Biochemist: The target is catechol 2,3-dioxygenase from Enterobacterales: MAVTHGVQHIGLAVSNLEESAAFFTDLLGWQEVKRREDYPAIFVKDEALTLTLWKTQTEEPVQFNRKNNVGLHHLALRVETKDGLYEILEVLKAHQVEIEFEPTLIREGPSMHMMCYEPSGIRIEFYYPG

The starting antibody Fv, numbered sequentially along each chain, is: VH: QVQLQESGPGLVKPSETLSLTCTVSGFSVKHFDLHWVRQAPGKGLEWLGVIKFTGNTHYNTPFTSRLTISVDTSKNQFSLKLSSVTAADTAVYYCARISKLKDDHWGQGTLVTVSS VL: EIVLTQSPDFQSVTPKEKVTITCRASQSVNNALHWYQQKPDQSPKLLIKHASTLVSGIPSRFSGSGSGTDFTLTINSLEAEDAATYYCQQLRSYPYTFGQGTKLEIK

The two are predicted to dock like this:
């Protein structure tokens, strides 16, 4: 039996703090729950997950690169319905979010997923388990 | 091309309701937050409110009892109603798509005069 | 409500000079501060978003700086076409208030 019980929160270093927060609050309907003025940082949540977004401390941060940098490869967010996955696609396209690939089956399904980049370039997956 | 255009009566009597429509092309109103801003003659910009694409509204404090912003997705339009107007409501009214993620798009503005 | 106070209200300026306009917020807005240009009989035009990010298509002579409560719009070599009224707007929290405006005229 594991001694931990899920994820409390995930901290992400972001180069575009207000824009990255707005991706979650304004496009995905997440709630902003806290700000740190001194770092700065913005904390956003949906019903299941809290992300703590922390502004990078340099004017020229090293960009996200899943192939070269040890760390996050992507963050997968659960979507409860197939229609919800396509609704997310429509909103992301309307806001010209960079989409890596549109909804597609994982092997023979029924799971489906899609992949995009949030404003700081972090790779975000939307996953419908089927 | 993204375009927004305000329409409605240019003259409204005091105590009546100011009603404007913003007709939108080049994007769907169901995917964006949509704002109203006004500017009294010779004065600065005043943010009135927003209807978020989720359906929620937020209004500037002086207008909370008088202002209604609504959307008609079938016509690709959104509208403003401001009740109980006075001469102080005389202004150019702008509709706008303001986004933290994308660039702004504004209508050309329409002057509404409140006069008996 | 967050109040934005701009300085100066009005400035008469000479072409090719550097112009600085300030915006002070009554409470912190982090970098959620945008700058607009408005010419007579025109809609506002977004110049700078998030305090310092230049909008595509805006000339590089425009720049923005600051965070928290104190913000600056700079025009490094003023051109005659820059005669306009300039506004800051905060997008930290509703209502998304504007500053009172700064009018620039050419001498």
């Amino acid at each position: 039996m594991a001694v931990t019980h899920g994820v409390q929160h995930i901290g992400l270093a972001v180069s575009n703090l207000e824009e990255s927060a707005a991706f979650f609050t304004d496009l995905l309907g997440w709630q902003e729950v806290k700000r740190r003025e001194d770092y700065p940082a913005i904390f956003v949540k949906d019903e299941a997950l809290t992300l703590t977004l922390w502004k990078t401390q340099t004017e020229e941060p090293v960009q996200f690169n899943r192939k070269n940098n040890v760390g996050l490869h992507h963050l997968a967010l659960r979507v409860e319905t197939k229609d919800g996955l396509y609704e997310i696609l429509e909103v992301l396209k309307a806001h010209q979010v960079e989409i890596e690939f549109e909804p597609t089956l994982i092997r023979e399904g029924p799971s489906m997923h899609m992949m995009c980049y949030e404003p700081s370039g972090i790779r975000i997956e939307f996953y419908y388990p089927g | 091309q993204v375009q927004l255009q305000e329409s409605g009566p240019g003259l409204v009597k005091p105590s009546e309701t100011l009603s404007l429509t913003c007709t939108v092309s080049g994007f769907s109103v169901k995917h964006f937050d949509l704002h109203w801003v006004r500017q009294a003659p010779g004065k600065g910009l005043e943010w009135l409110g927003v209807i978020k694409f989720t359906g929620n509204t937020h209004y500037n404090t002086p207008f909370t009892s008088r202002l209604t912003i609504s959307v008609d997705t079938s016509k690709n339009q959104f509208s403003l109603k401001l009740s109980s107007v006075t001469a102080a409501d005389t202004a150019v009214y702008y509709c706008a798509r303001i986004s933290k993620l994308k660039d702004d798009h504004w209508g050309q503005g329409t002057l509404v005069t409140v006069s008996s | 409500e967050i109040v934005l106070t701009q300085s100066p209200d009005f400035q008469s300026v000479t072409p090719k000079e550097k112009v600085t306009i300030t915006c002070r917020a009554s409470q912190s807005v982090n970098n959620a501060l945008h700058w607009y240009q408005q010419k007579p009989d025109q809609s506002p035009k977004l110049l700078i978003k998030h305090a310092s990010t230049l909008v595509s298509g805006i000339p590089s002579r425009f720049s923005g700086s600051g965070s928290g409560t104190d913000f600056t719009l700079t025009i490094n070599s003023l051109e005659a076409e820059d005669a306009a009224t300039y506004y800051c707007q905060q997008l930290r929290s509703y209502p998304y208030t504007f500053g009172q405006g700064t009018k620039l005229e050419i001498k």

Structural biologist: All the structures and outcomes here are computed predictions, and none has been tested experimentally.

Biochemist: Is the VH F32L mutant a weaker or stronger partner for the target?

Structural biologist: Weaker, the prediction suggests. This CDR-H1 replacement trades an aromatic ring for a smaller, branched side chain. Neither version docks reliably, so contacts cannot explain the loss, and the start remains the working design.

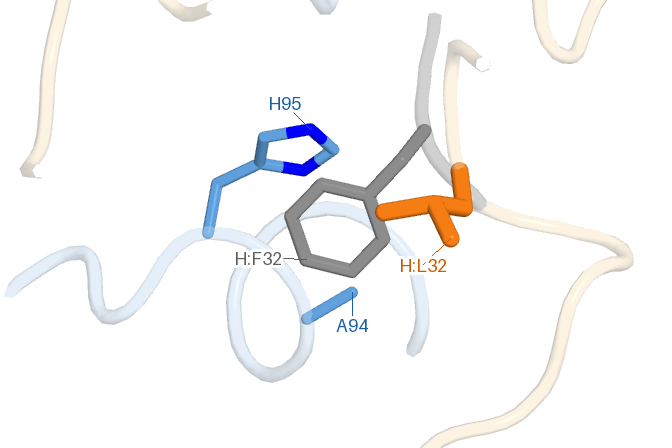
VH F32L, with the old side chain gray, the new one orange, and target A94 and H95 blue. Throughout, dashed lines are the polar contacts of just the one model drawn; only those that persist from model to model count as bonds in the text.

Biochemist: Can you tell me whether VL K49N improves or worsens binding?

Structural biologist: Neither; it looks about neutral in the model. The framework lysine has no dependable placement against the target, and the uncharged asparagine makes no consistent contact. Lysine stays.

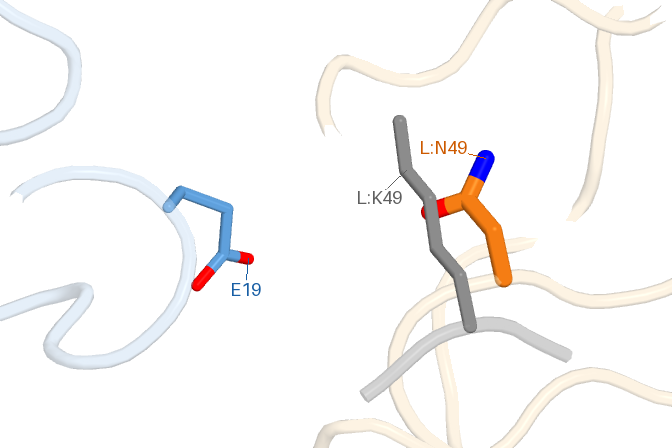
VL K49N, shown with target E19.

Biochemist: Does VH K100P/VL R92Q disrupt association with the target?

Structural biologist: Yes, predicted association suffers. CDR-H3 and CDR-L3 each lose a positive charge, and proline also restricts the backbone. With both docking geometries uncertain and the replacements made together, neither can take the blame alone.

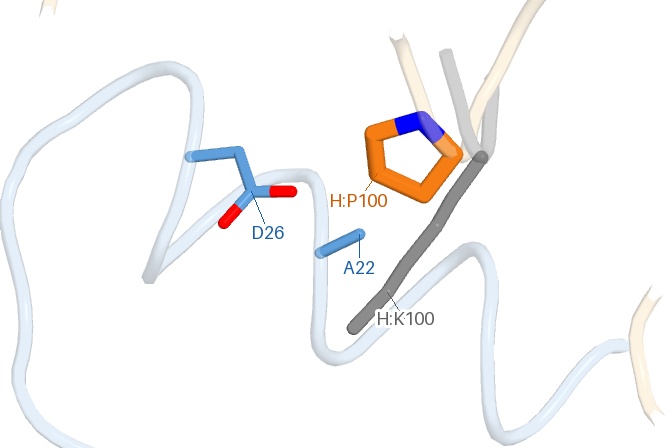
VH K100P, shown with target A22 and D26.

Biochemist: Does VH S99I do anything to binding at all?

Structural biologist: Yes, it weakens predicted binding. A small polar residue in CDR-H3 becomes bulky and hydrophobic. The loop may lack room for it, though there are no trustworthy contacts to confirm that.

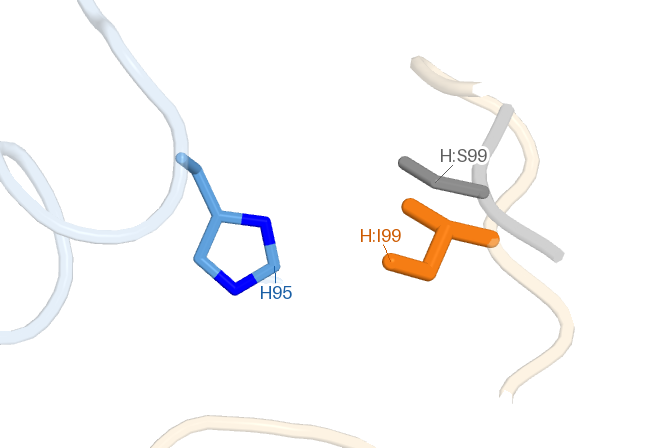
VH S99I, shown with target H95.

Biochemist: Would one anticipate VH S99R binding less well than the working design?

Structural biologist: Yes, weaker binding is predicted, again without a reliable pose. Arginine and isoleucine differ chemically but are both larger than serine, so size is a plausible shared problem. Serine stays.

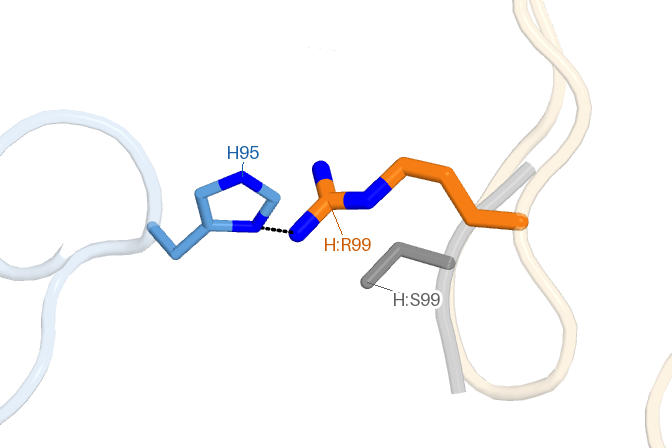
VH S99R, shown with target H95.

Biochemist: Is VH F53K a weaker or stronger partner?

Structural biologist: Weaker, by prediction. A flexible, charged side chain replaces a hydrophobic ring in CDR-H2. The position may prefer nonpolar surface, although neither complex is well defined.

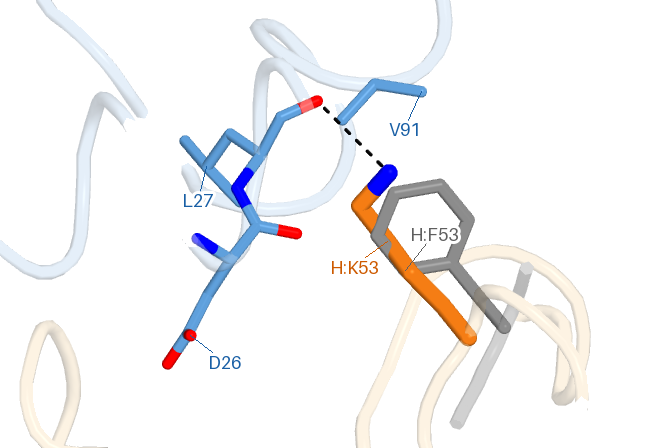
VH F53K, shown with target D26, L27 and V91.

Biochemist: Does VH L101A improve or worsen binding?

Structural biologist: It worsens modelled binding. Alanine removes most of this CDR-H3 side chain, perhaps giving up hydrophobic packing, but the docking is too uncertain to identify a lost contact.

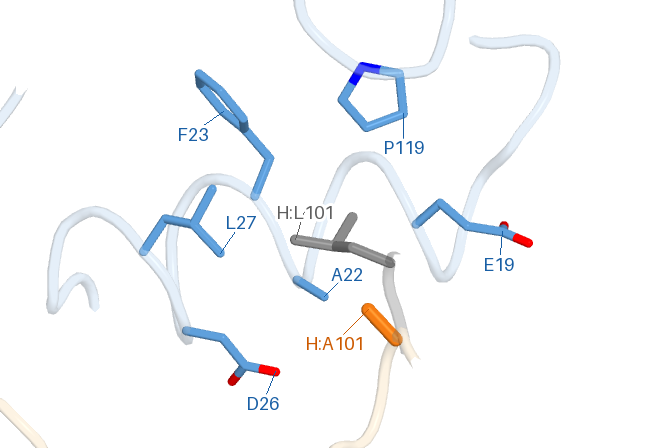
VH L101A, shown with target E19, A22, F23, D26, L27 and P119.

Biochemist: Does VH F32M disrupt association?

Structural biologist: Yes, association is predicted to weaken, with contacts still unresolved. Methionine and leucine are both hydrophobic and both fall short, suggesting that this CDR-H1 position benefits from the ring's flat shape.

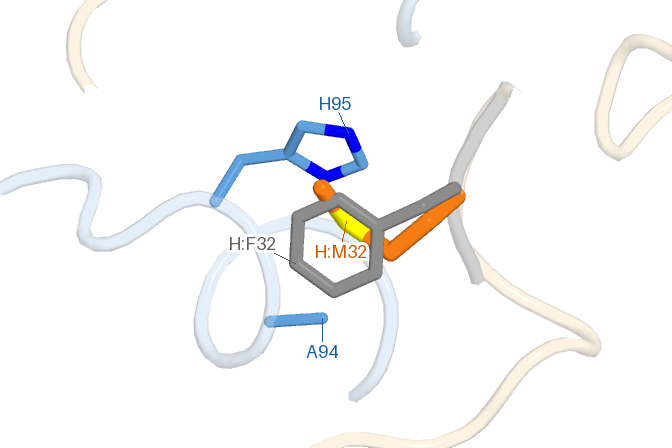
VH F32M, shown with target A94 and H95.

Biochemist: Does VL H50K affect binding at all?

Structural biologist: Yes, it weakens computed binding. Lysine may be a poor substitute for the compact, hydrogen-bonding ring in CDR-L2, though neither pose is firm enough to say. The working design is still the start.

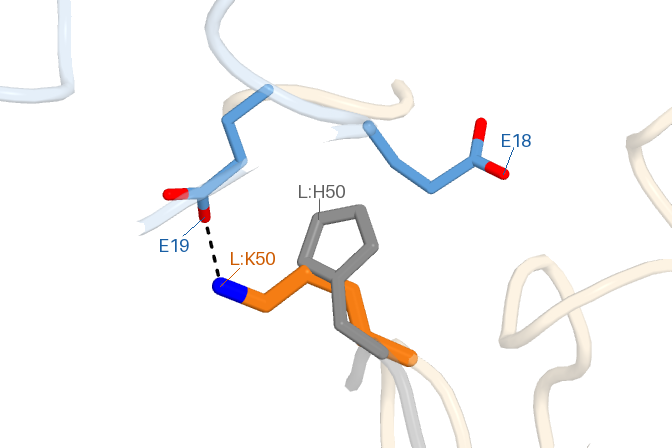
VL H50K, shown with target E18 and E19.

Biochemist: Would one anticipate VH K102L binding less well?

Structural biologist: No; better binding is predicted. The lysine version has no settled pose, whereas this CDR-H3 leucine rests against target H95 and Q96. An uncharged side chain is probably easier to bury against that ring and amide. This mutant becomes the working design.

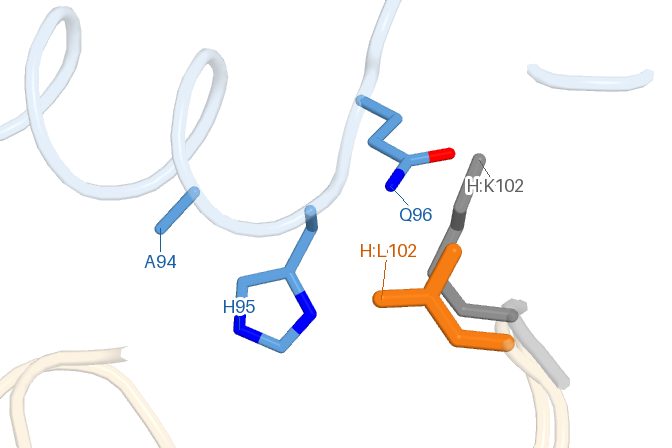
VH K102L, shown with target A94, H95 and Q96.

Biochemist: Is VH S28K/VL A32L a weaker or stronger partner?

Structural biologist: Much stronger, it appears from the prediction. In CDR-H1, serine has no lasting contact, while lysine reaches target E90 to form a salt bridge. In CDR-L1, alanine only grazes target E18, while the longer leucine packs against it.

Nearby, VH K30 switches its salt bridge from target E90 to E87, VH H31 gains a hydrogen bond to that same E87, and VH F53 meets target G29. Charge pairing and fuller packing could both help, but their shares cannot be separated. Both replacements carry forward.

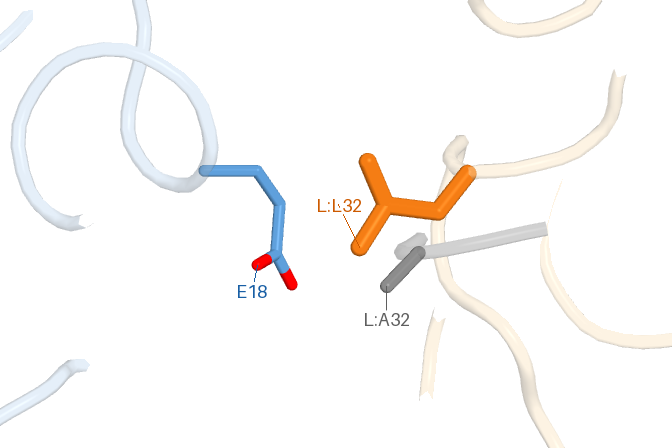
VL A32L, shown with target E18.

Biochemist: Can you tell me whether VL N30S improves or worsens binding?

Structural biologist: It improves predicted binding. This CDR-L1 asparagine both hydrogen-bonds to and packs against target E18; serine keeps only the hydrogen bond. VL R92 gains a salt bridge to target E32, while the VH K30 and H31 links to target E87 disappear, along with the VH F53 contact with target G29. The smaller side chain may let the Fv settle differently. Serine joins the working design.

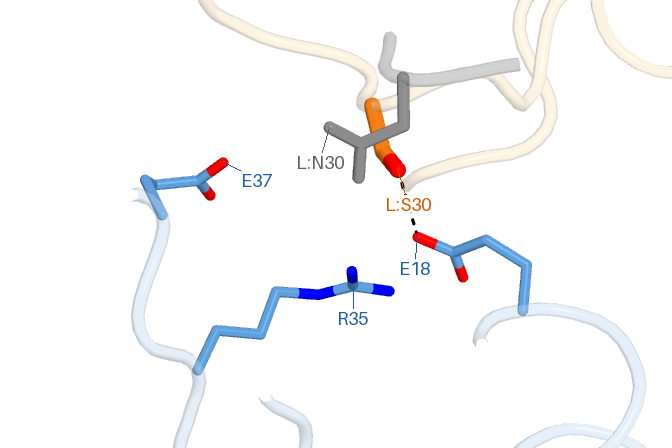
VL N30S, shown with target E18, R35 and E37.

Biochemist: Does VH L102F disrupt association?

Structural biologist: Yes, modelled association weakens. Leucine in this CDR-H3 position touches both target H95 and Q96, whereas phenylalanine retains only H95. The larger, rigid ring seems to fit less well, so leucine stays.

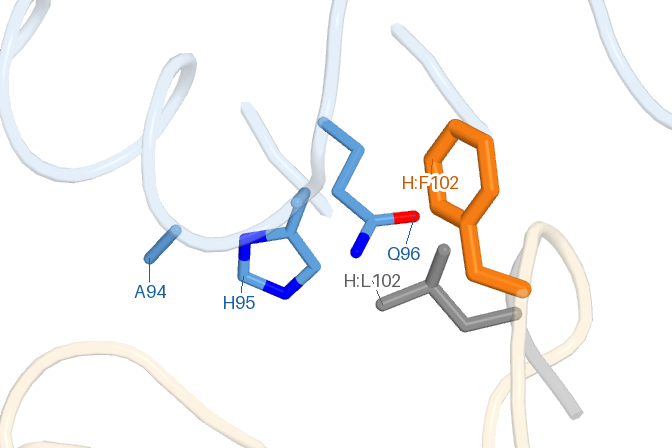
VH L102F, shown with target A94, H95 and Q96.

Biochemist: Does VH F53L do anything to binding?

Structural biologist: Yes, it strengthens predicted binding. The CDR-H2 phenylalanine lies against target D26, L27 and V91, while leucine touches only L27, so the contacts alone do not explain the gain. Given the poorer lysine result, a moderately sized hydrophobic residue may suit this spot. Leucine is carried forward.

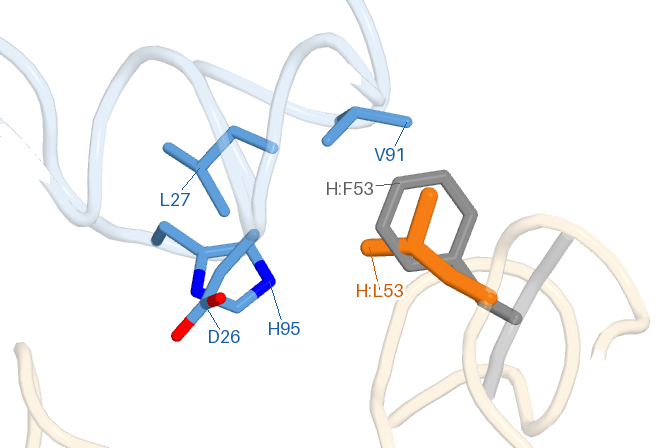
VH F53L, shown with target D26, L27, V91 and H95.

Biochemist: Would one anticipate VH L53F/VL L32F binding less well than the working design?

Structural biologist: Yes, far weaker binding is predicted. The CDR-H2 contact spreads from target L27 to include D26, L28 and G29, and the CDR-L1 contact spreads from target E18 to include R35. Meanwhile, VL R92 loses its salt bridge with target E32.

Restoring VH F53 undoes a favorable replacement, and VL F32 may crowd the salt bridge, but its own effect is not isolated. Neither is kept.

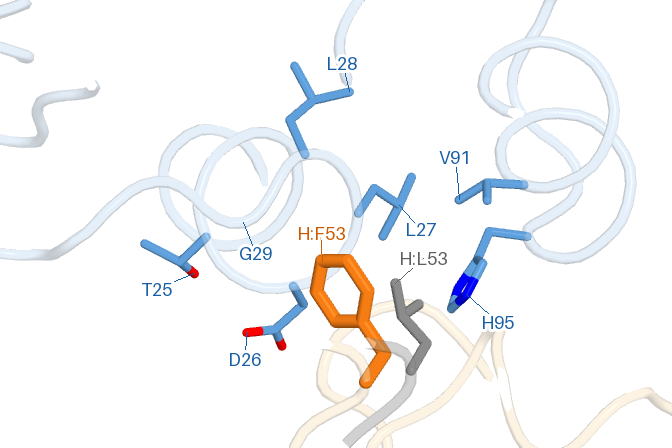
VH L53F, shown with target D26, L27, L28, G29 and V91.

Biochemist: Which design comes out best overall?

Structural biologist: The one carrying VH S28K/F53L/K102L and VL N30S/A32L, which has a confidently modelled interface and is predicted to bind far better than the start: VH: QVQLQESGPGLVKPSETLSLTCTVSGFKVKHFDLHWVRQAPGKGLEWLGVIKLTGNTHYNTPFTSRLTISVDTSKNQFSLKLSSVTAADTAVYYCARISKLLDDHWGQGTLVTVSS VL: EIVLTQSPDFQSVTPKEKVTITCRASQSVSNLLHWYQQKPDQSPKLLIKHASTLVSGIPSRFSGSGSGTDFTLTINSLEAEDAATYYCQQLRSYPYTFGQGTKLEIK

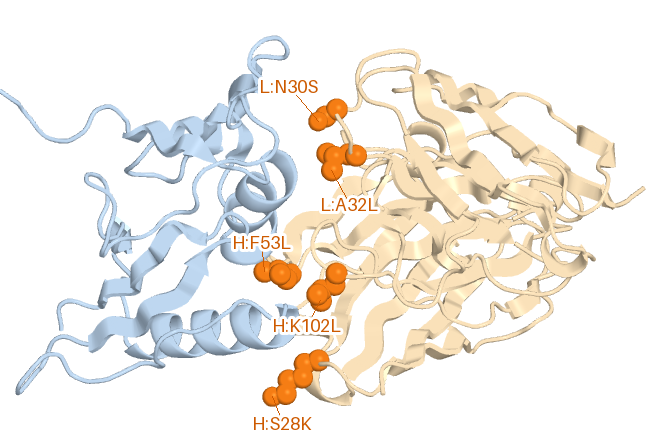
The whole final complex, with the target pale blue, the binder pale orange and side chains that differ from the start as orange spheres.

Biochemist: What does this target want from a binder?

Structural biologist: The predictions favor well-fitted hydrophobic side chains against its helices. In the final complex, VH L101 lies against target E19, A22 and L27, VH L53 against target L27, and VH L102 against target H95 and Q96. Rings also have a place: VH F32 covers target A94 and H95, and VH H31 meets target E90, V91 and A94.

Around that packing, they favor positive charges or hydrogen-bond donors facing acidic residues. VH K52 pairs with target D26, and VL R92 with target E32. VL H50 hydrogen-bonds to target E19, and the small VL S30 to target E18, which VL L32 also packs against. The VH K28 salt bridge is not among the final contacts, so its role is less certain. Like charges remain close where VH D33 approaches target D26 and VL R92 touches target R35.

The predictions argue against enlarging VH S99, trimming VH L101, removing the VH F32 ring, or placing lysine at VL 50. At VH 53 and 102, they favor leucine over both lysine and phenylalanine, suggesting that a nonpolar side chain of suitable size matters more than added bulk.